Side-chain preferences of a minibinder against an IclR-type helix-turn-helix protein

The target is an HTH iclR-type domain-containing protein, possibly represented here by a single domain. Its binding site combines helical surfaces with neighbouring strands and loops, and the starting design is a three-helix minibinder of 93 residues.

Target sequence: MAKIRRGEKHKQIAGIILQAADEGRFLTVSEIHAGLPYACAYGSLRKIIKLFEEREWVTKERAGMSVLIKPNLLLYQWFR

Starting binder sequence: SEELNREIKESLRVYADYLNDVIEKVKAAREGEPGVEMTESKAEAKIWILDNMIRGNDELQRSGASRGLRREWEEILRRARELERELEELAAQ

Predicted complex (target, then binder):
């Protein structure tokens, strides 16, 4: 599989999260992973989501046994 | 500083653009456009973002932003709170 640049990976992940939120859905990491348009190890995705959380671009919220990835306004600001 | 004020202005522009997008969606939902219904889940997601915007005001007030930028921010917050109420009304229908 051809390599994708790190900034492009972040844009793809953010786009999935933001599009889902516009449709009224917050996604789990598994759901984000399933929607990626490039090959990505699950652990690599988890590291990027952790980075987004550290940057306050997303907030993790527990909903029962699931953890939802909710976008913050800073993610919209960066993504634009 | 000029750099700080420039960054705040850019942030306010992004916030205003998001508010305008929500305003358009509320109008479309009220007009009954197909596919743009303001469901409870869509409203809740938009309210989450608007709450982010409102909470950011406390940090801006502490930042030493100019009086003019603080007035712009306060106007954005009034619009955000009004939109939250409109979203709640639409979702309850």
């Amino acid at each position: 599989m051809a390599k994708i640049r790190r900034g492009e990976k972040h844009k793809q992940i953010a786009g999935i999260i933001l599009q889902a939120a516009d449709e009224g859905r917050f996604l789990t990491v598994s759901e984000i992973h399933a929607g990626l348009p490039y090959a990505c190890a699950y652990g690599s995705l988890r590291k990027i989501i952790k980075l987004f959380e550290e940057r306050e671009w997303v907030t993790k919220e527990r909903a029962g046994m699931s953890v939802l990835i909710k976008p913050n306004l800073l993610l919209y600001q960066w993504f634009r | 500083s000029e750099e700080l004020n420039r960054e705040i202005k850019e942030s306010l522009r992004v916030y205003a653009d998001y508010l305008n997008d929500v305003i358009e969606k509320v109008k479309a939902a009220r007009e009954g456009e197909p596919g743009v219904e303001m469901t409870e889940s869509k409203a809740e997601a938009k309210i989450w973002i608007l709450d982010n915007m409102i909470r950011g005001n406390d940090e801006l007030q502490r930042s030493g932003a100019s009086r003019g930028l603080r007035r712009e921010w306060e106007e954005i917050l009034r619009r955000a709170r009004e939109l939250e109420r409109e979203l709640e009304e639409l979702a309850a229908q």

At the outset, binder helix 1 lies against the target's helical residues Leu73, Tyr76 and Gln77. Helix 2 shares Leu73 and Tyr76 and also reaches target Asp22 and Glu23 in a helix, Gly24, Phe26 and Asn72 in loops, and Thr59, Lys70 and Pro71 in strands.

All structures and binding effects described here are computed predictions, not experimental measurements. Each trial applies mutations to the best binder so far, called the baseline, and is judged against it.

Trial 1. Predicted binding after Lys46Phe, Ile49Leu and Asn52Leu deteriorates sharply. In the baseline, Lys46 and Asn52 hydrogen-bond to the target backbone at Asp22 and Leu73 respectively, while Ile49 rests against target Asn72 and Tyr76. The variant cannot be placed reliably, plausibly because hydrophobic side chains cannot supply those bonds.

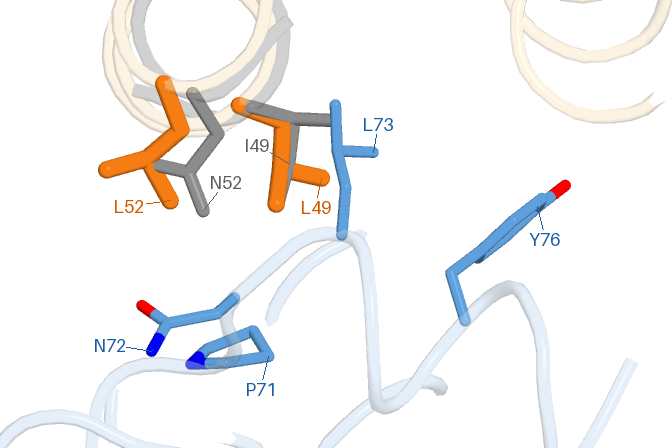
Ile49Leu and Asn52Leu near target Asn72, Leu73 and Tyr76, with old side chains gray, new ones orange and target residues blue. Dashes in these pictures mark polar contacts in a single prediction; some don't hold up in repeat predictions, and the text doesn't count them.

Trial 2. Tyr18Val, Lys42Ser and Asn52Val yield a much looser predicted binder, with no dependable bound arrangement. Shorter side chains probably sacrifice the contacts of Tyr18 with target Tyr76 and of Lys42 with target Glu23 and Gly24, and valine lacks the hydrogen-bonding amide of Asn52.

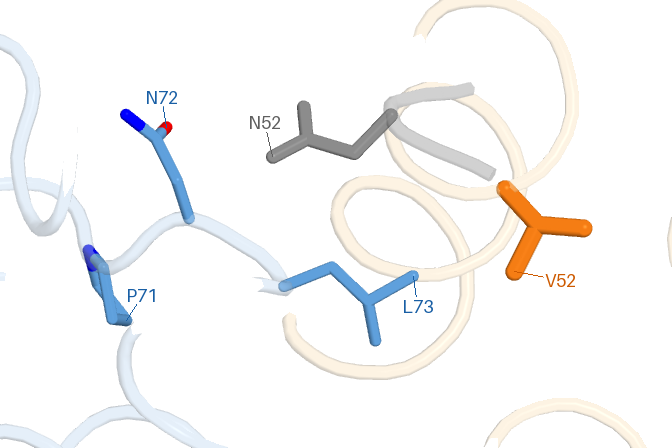
Asn52Val, overlaid on the baseline pose, near target Pro71, Asn72 and Leu73.

Trial 3. The main point about Tyr15Lys with Ser41Ala is that the pair greatly weakens the modelled interaction. Tyr15 originally touches target Leu73, and Ser41 target Gly24, whereas the variant's position is uncertain. A charge beside leucine may be costly, as may the loss of the serine hydroxyl.

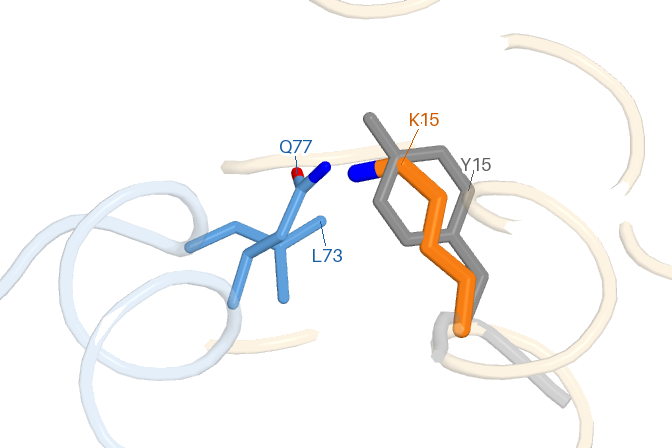
Tyr15Lys, overlaid on the baseline pose, near target Leu73 and Gln77.

Trial 4. For Ser41Asp, Lys42Tyr and Ile49Val, the computed effect on binding is strongly unfavorable, and no convincing complex emerges. Added charge and bulk may fit poorly where Ser41 and Lys42 meet target Gly24, while valine offers target Asn72 and Tyr76 less surface than isoleucine does.

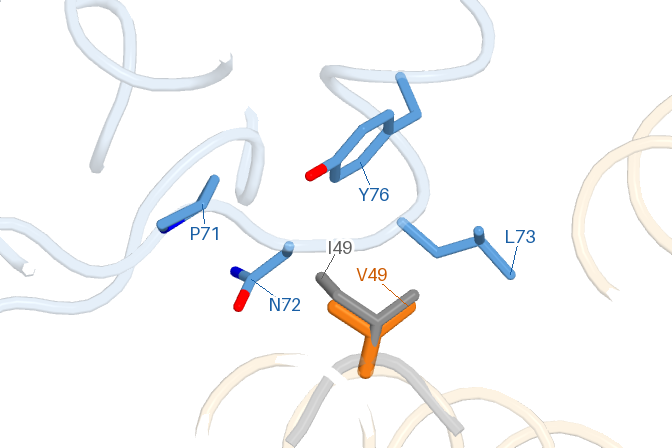
Ile49Val, overlaid on the baseline pose, near target Asn72 and Tyr76.

Trial 5. Predicted binding after Val14Thr and Glu24Asp remains comparable, so the starting design stays the baseline. Threonine, similar in shape to valine, keeps the contact with target Gln77, and binder position 24 makes no lasting contact in either form. Binder Ile49 loses its contact with target Asn72 at no evident cost.

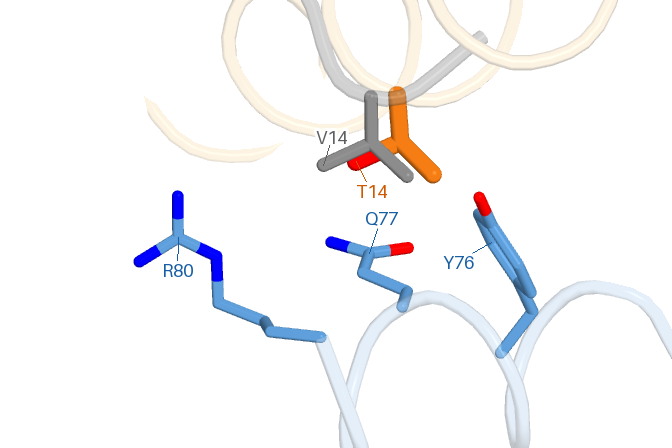
Val14Thr near target Tyr76, Gln77 and Arg80.

Trial 6. Val14Thr, Glu24Asp and Glu40Arg yield a tighter predicted binder, which becomes the baseline. Thr14 again touches target Gln77, while binder positions 24 and 40 have no stable partner on the target before or after. Comparison with trial 5 points to Glu40Arg as the deciding mutation. The contacts do not explain its benefit, although a charge reversal could act at longer range.

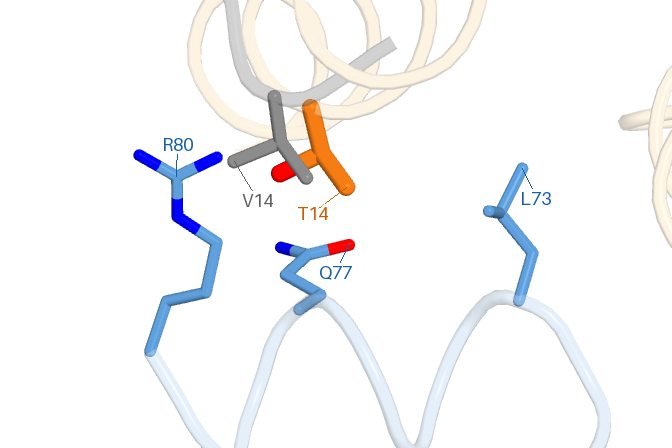
Val14Thr near target Leu73, Gln77 and Arg80.

Trial 7. Glu84Leu and Leu90Ile leave the modelled interaction about as strong as before and are not retained. Both lie in helix 3, where neither old nor new residues engage the target. Elsewhere, binder Trp48 trades its hydrogen bond to the target's Pro71 backbone for one to Glu61, and binder Ile49 shifts from target Pro71 and Tyr76 to Leu73.

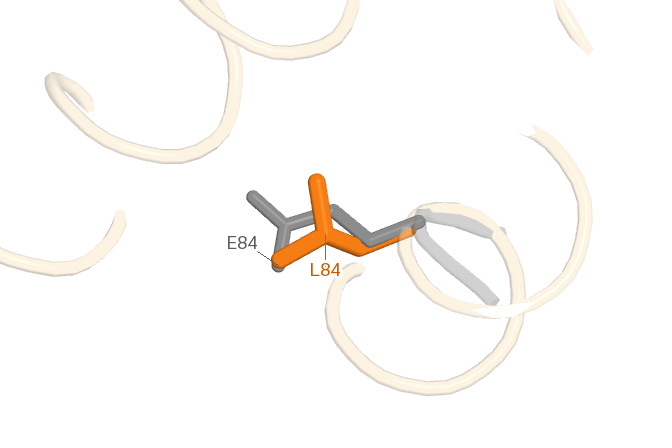
Glu84Leu, with no target residue near enough to be drawn.

Trial 8. For Ser11Ala and Trp48Phe, the expected effect on binding is highly unfavorable, leaving the binder without a well-defined placement. Ser11 only grazes target Gln77, whereas Trp48 lies against target Phe26, Thr59 and Lys70 and hydrogen-bonds to the Pro71 backbone. Losing the large indole ring seems the likelier cause, though the mutations are not tested separately.

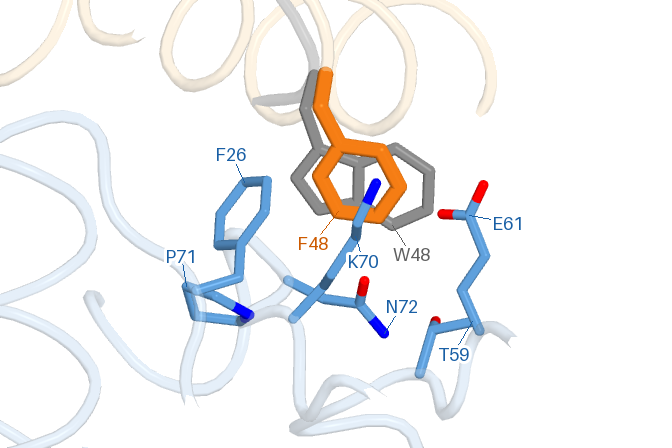
Trp48Phe near target Phe26, Thr59, Lys70 and Pro71.

Trial 9. Predicted binding after Ala45Arg and Lys46Tyr deteriorates severely, and the new contacts cannot be established. Ala45 sits against target Phe26, where arginine may lack room. Lys46 forms a salt bridge with target Asp22 in this baseline, which neutral tyrosine cannot reproduce.

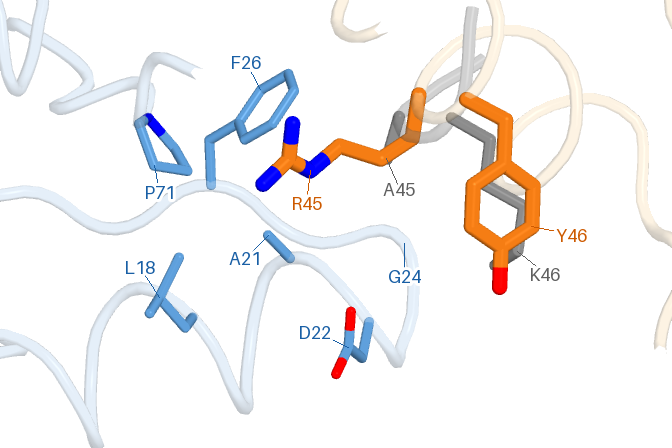
Ala45Arg and Lys46Tyr near target Asp22, Gly24 and Phe26.

Trial 10. Lys25Arg and Trp48Glu yield a far looser predicted binder whose orientation is unresolved. Arginine keeps the positive charge with which Lys25 pairs with target Asp22. Glutamate is the more drastic change, putting a small acid where tryptophan covers target Phe26, Thr59 and Lys70, so lost aromatic surface is again a reasonable inference.

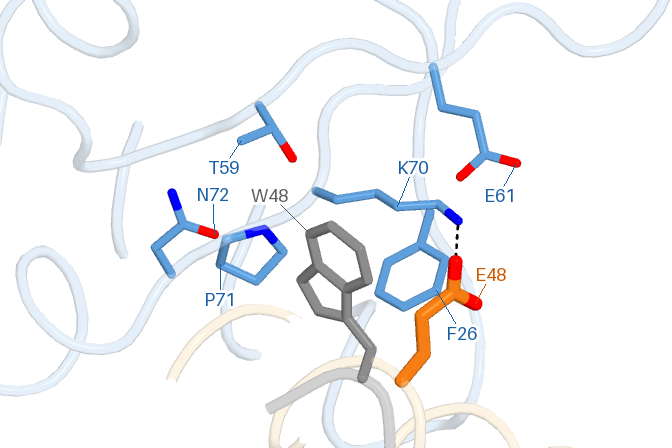
Trp48Glu near target Phe26, Thr59, Glu61 and Lys70.

Trial 11. The main point about Tyr15Phe with Ala16Ser is that the pair greatly strengthens the modelled interaction, and both enter the baseline. Phe15 gives up the tyrosine's contact with target Leu73, and position 16 has no persistent contact before or after. Binder Glu10 now meets target Gln77, Thr14 reaches target Tyr76, and Arg13 approaches the like-charged target Arg80, while Trp48 and Ile49 release target Pro71. Helix 1 may therefore seat differently, but direct contacts of the mutated residues do not explain the gain, and neither can be credited alone.

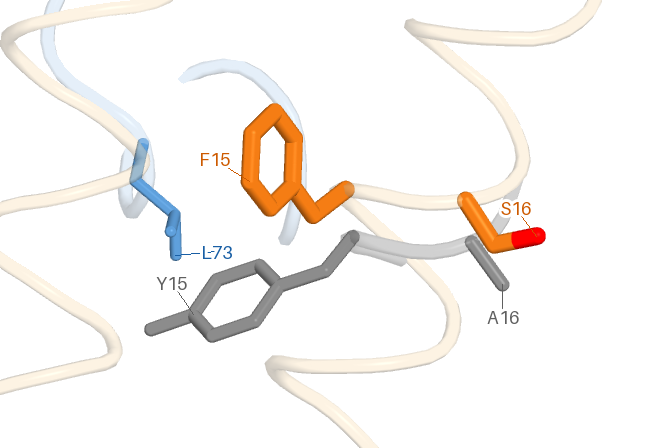
Tyr15Phe and Ala16Ser near target Leu73.

Trial 12. For Arg13Asn, Thr14Ser and Asp17Leu, the computed effect on binding is unfavorable. Asn13 removes a positive charge near target Arg80, but Leu17 replaces a salt bridge to that arginine with simple packing. Ser14 keeps target Gln77 and loses Tyr76, and binder Glu10, Trp48 and Asn52 lose packing against target Gln77, Phe26 and Asn72 respectively. These losses apparently outweigh any relief of repulsion.

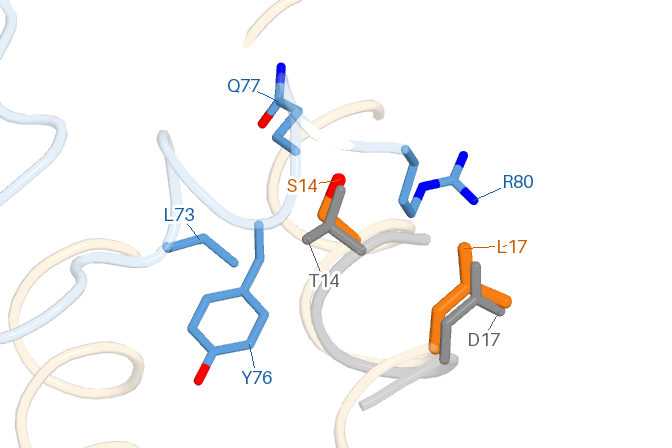
Thr14Ser and Asp17Leu near target Tyr76, Gln77 and Arg80.

Trial 13. Predicted binding after Lys42Tyr and Asn52Arg deteriorates greatly. Lys42 rests on target Glu23 and Gly24, but tyrosine merely brushes these and Asp22. Arg52 hydrogen-bonds to target Thr59 and Asn72, yet lacks asparagine's packing against Asn72 and its bond to the Leu73 backbone. Binder Lys46 gains a bond to the target's Ala21 backbone, while Ser41 and Trp48 part from target Gly24 and Phe26. New hydrogen bonds seem unable to compensate for a poorer fit.

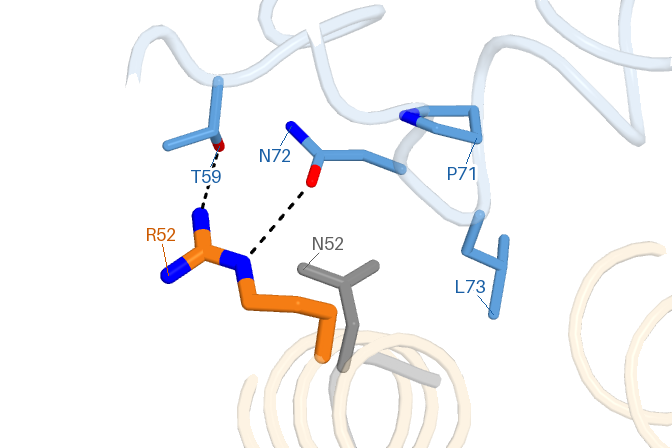
Asn52Arg near target Thr59, Asn72 and Leu73.

Trial 14. Tyr18Gln, Ala45Leu and Asn57Tyr yield a much weaker predicted binder, with no trustworthy geometry. Glutamine removes the ring that meets target Tyr76, and leucine may crowd target Gly24 and Phe26 where alanine fits. Asn57 only skims target Leu73, so the part played by its replacement is unclear.

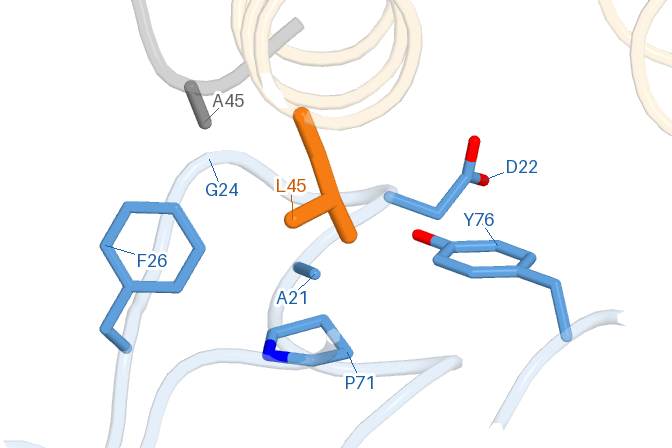
Ala45Leu, overlaid on the baseline pose, near target Gly24 and Phe26.

Trial 15. Thr14Gln, Trp48Val and Asn52Tyr together weaken the modelled interaction drastically, and no clear binding mode remains. In the baseline these positions meet target Tyr76 and Gln77, Phe26 and Lys70, and Asn72 and Leu73, respectively. Valine is probably too small to replace tryptophan, while glutamine and tyrosine may be too large for their sites.

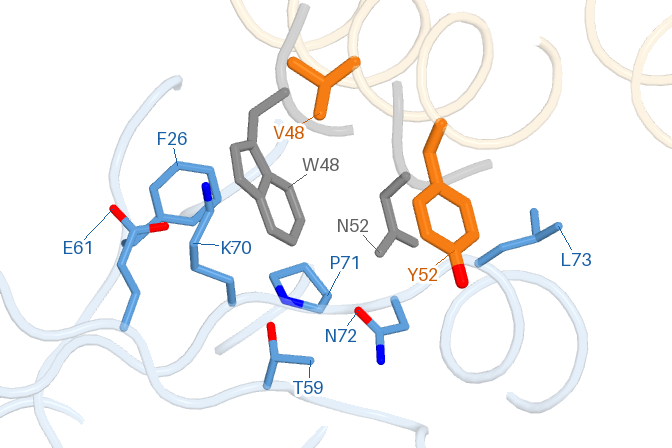
Asn52Tyr and Trp48Val near target Phe26, Lys70, Asn72 and Leu73.

Trial 16. For Tyr18Ile, Lys42Asn and Asn52Trp, the expected effect on binding is strongly unfavorable, and the complex cannot be modelled with confidence. The first two shorten side chains that reach target Tyr76, Glu23 and Gly24. Bulky tryptophan is unlikely to reproduce the hydrogen bonds of Asn52 to target Asn72 and the Leu73 backbone.

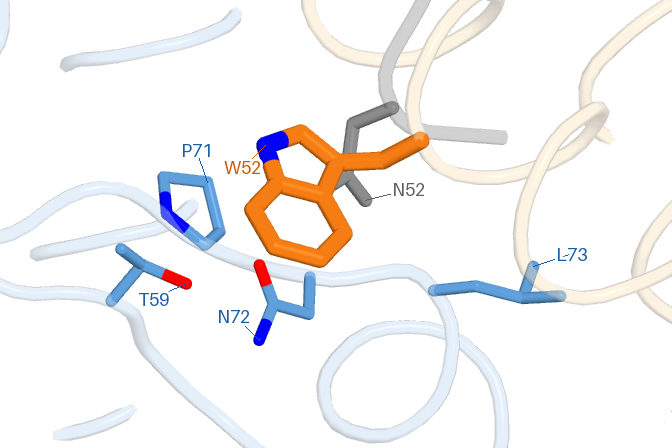
Asn52Trp near target Thr59, Pro71, Asn72 and Leu73.

The best design overall comes from trial 11. It carries Val14Thr, Tyr15Phe, Ala16Ser, Glu24Asp and Glu40Arg, has a confidently modelled interface, and is predicted to bind far better than the start.

Final binder sequence: SEELNREIKESLRTFSDYLNDVIDKVKAAREGEPGVEMTRSKAEAKIWILDNMIRGNDELQRSGASRGLRREWEEILRRARELERELEELAAQ

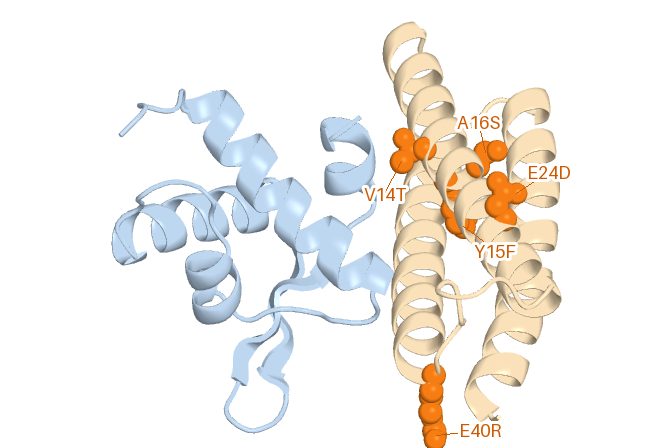
The final complex, with the target pale blue, the binder pale orange and side chains that differ from the start as orange spheres.

On binder helix 2, the predictions favor a large aromatic Trp48 against target Phe26 and Lys70, a small Ala45 against target Gly24 and Phe26, and a compact amide, Asn52, bonded to target Asn72 and the Leu73 backbone. Hydrophobic Ile49 and Met53 between them cover target Phe26, Leu73 and Tyr76. Ser41 and Lys42 fit around target Gly24, and Lys46 supplies a positive partner for target Asp22.

On helix 1, they favor aromatic Tyr18 against target Tyr76, a small branched residue at position 14 beside target Gln77, and salt bridges from Asp17 to target Arg80 and from Lys25 to target Asp22. The predicted gains come with Arg40 and the Phe15 and Ser16 pair, none of which steadily touches the target, so positions bordering the interface deserve attention. The changes to avoid appear to be shrinking Trp48 or Tyr18, enlarging Ala45, replacing Asn52, Lys42 or Ile49, and removing the salt-bridging charges, although each is inferred from mutations made in combination.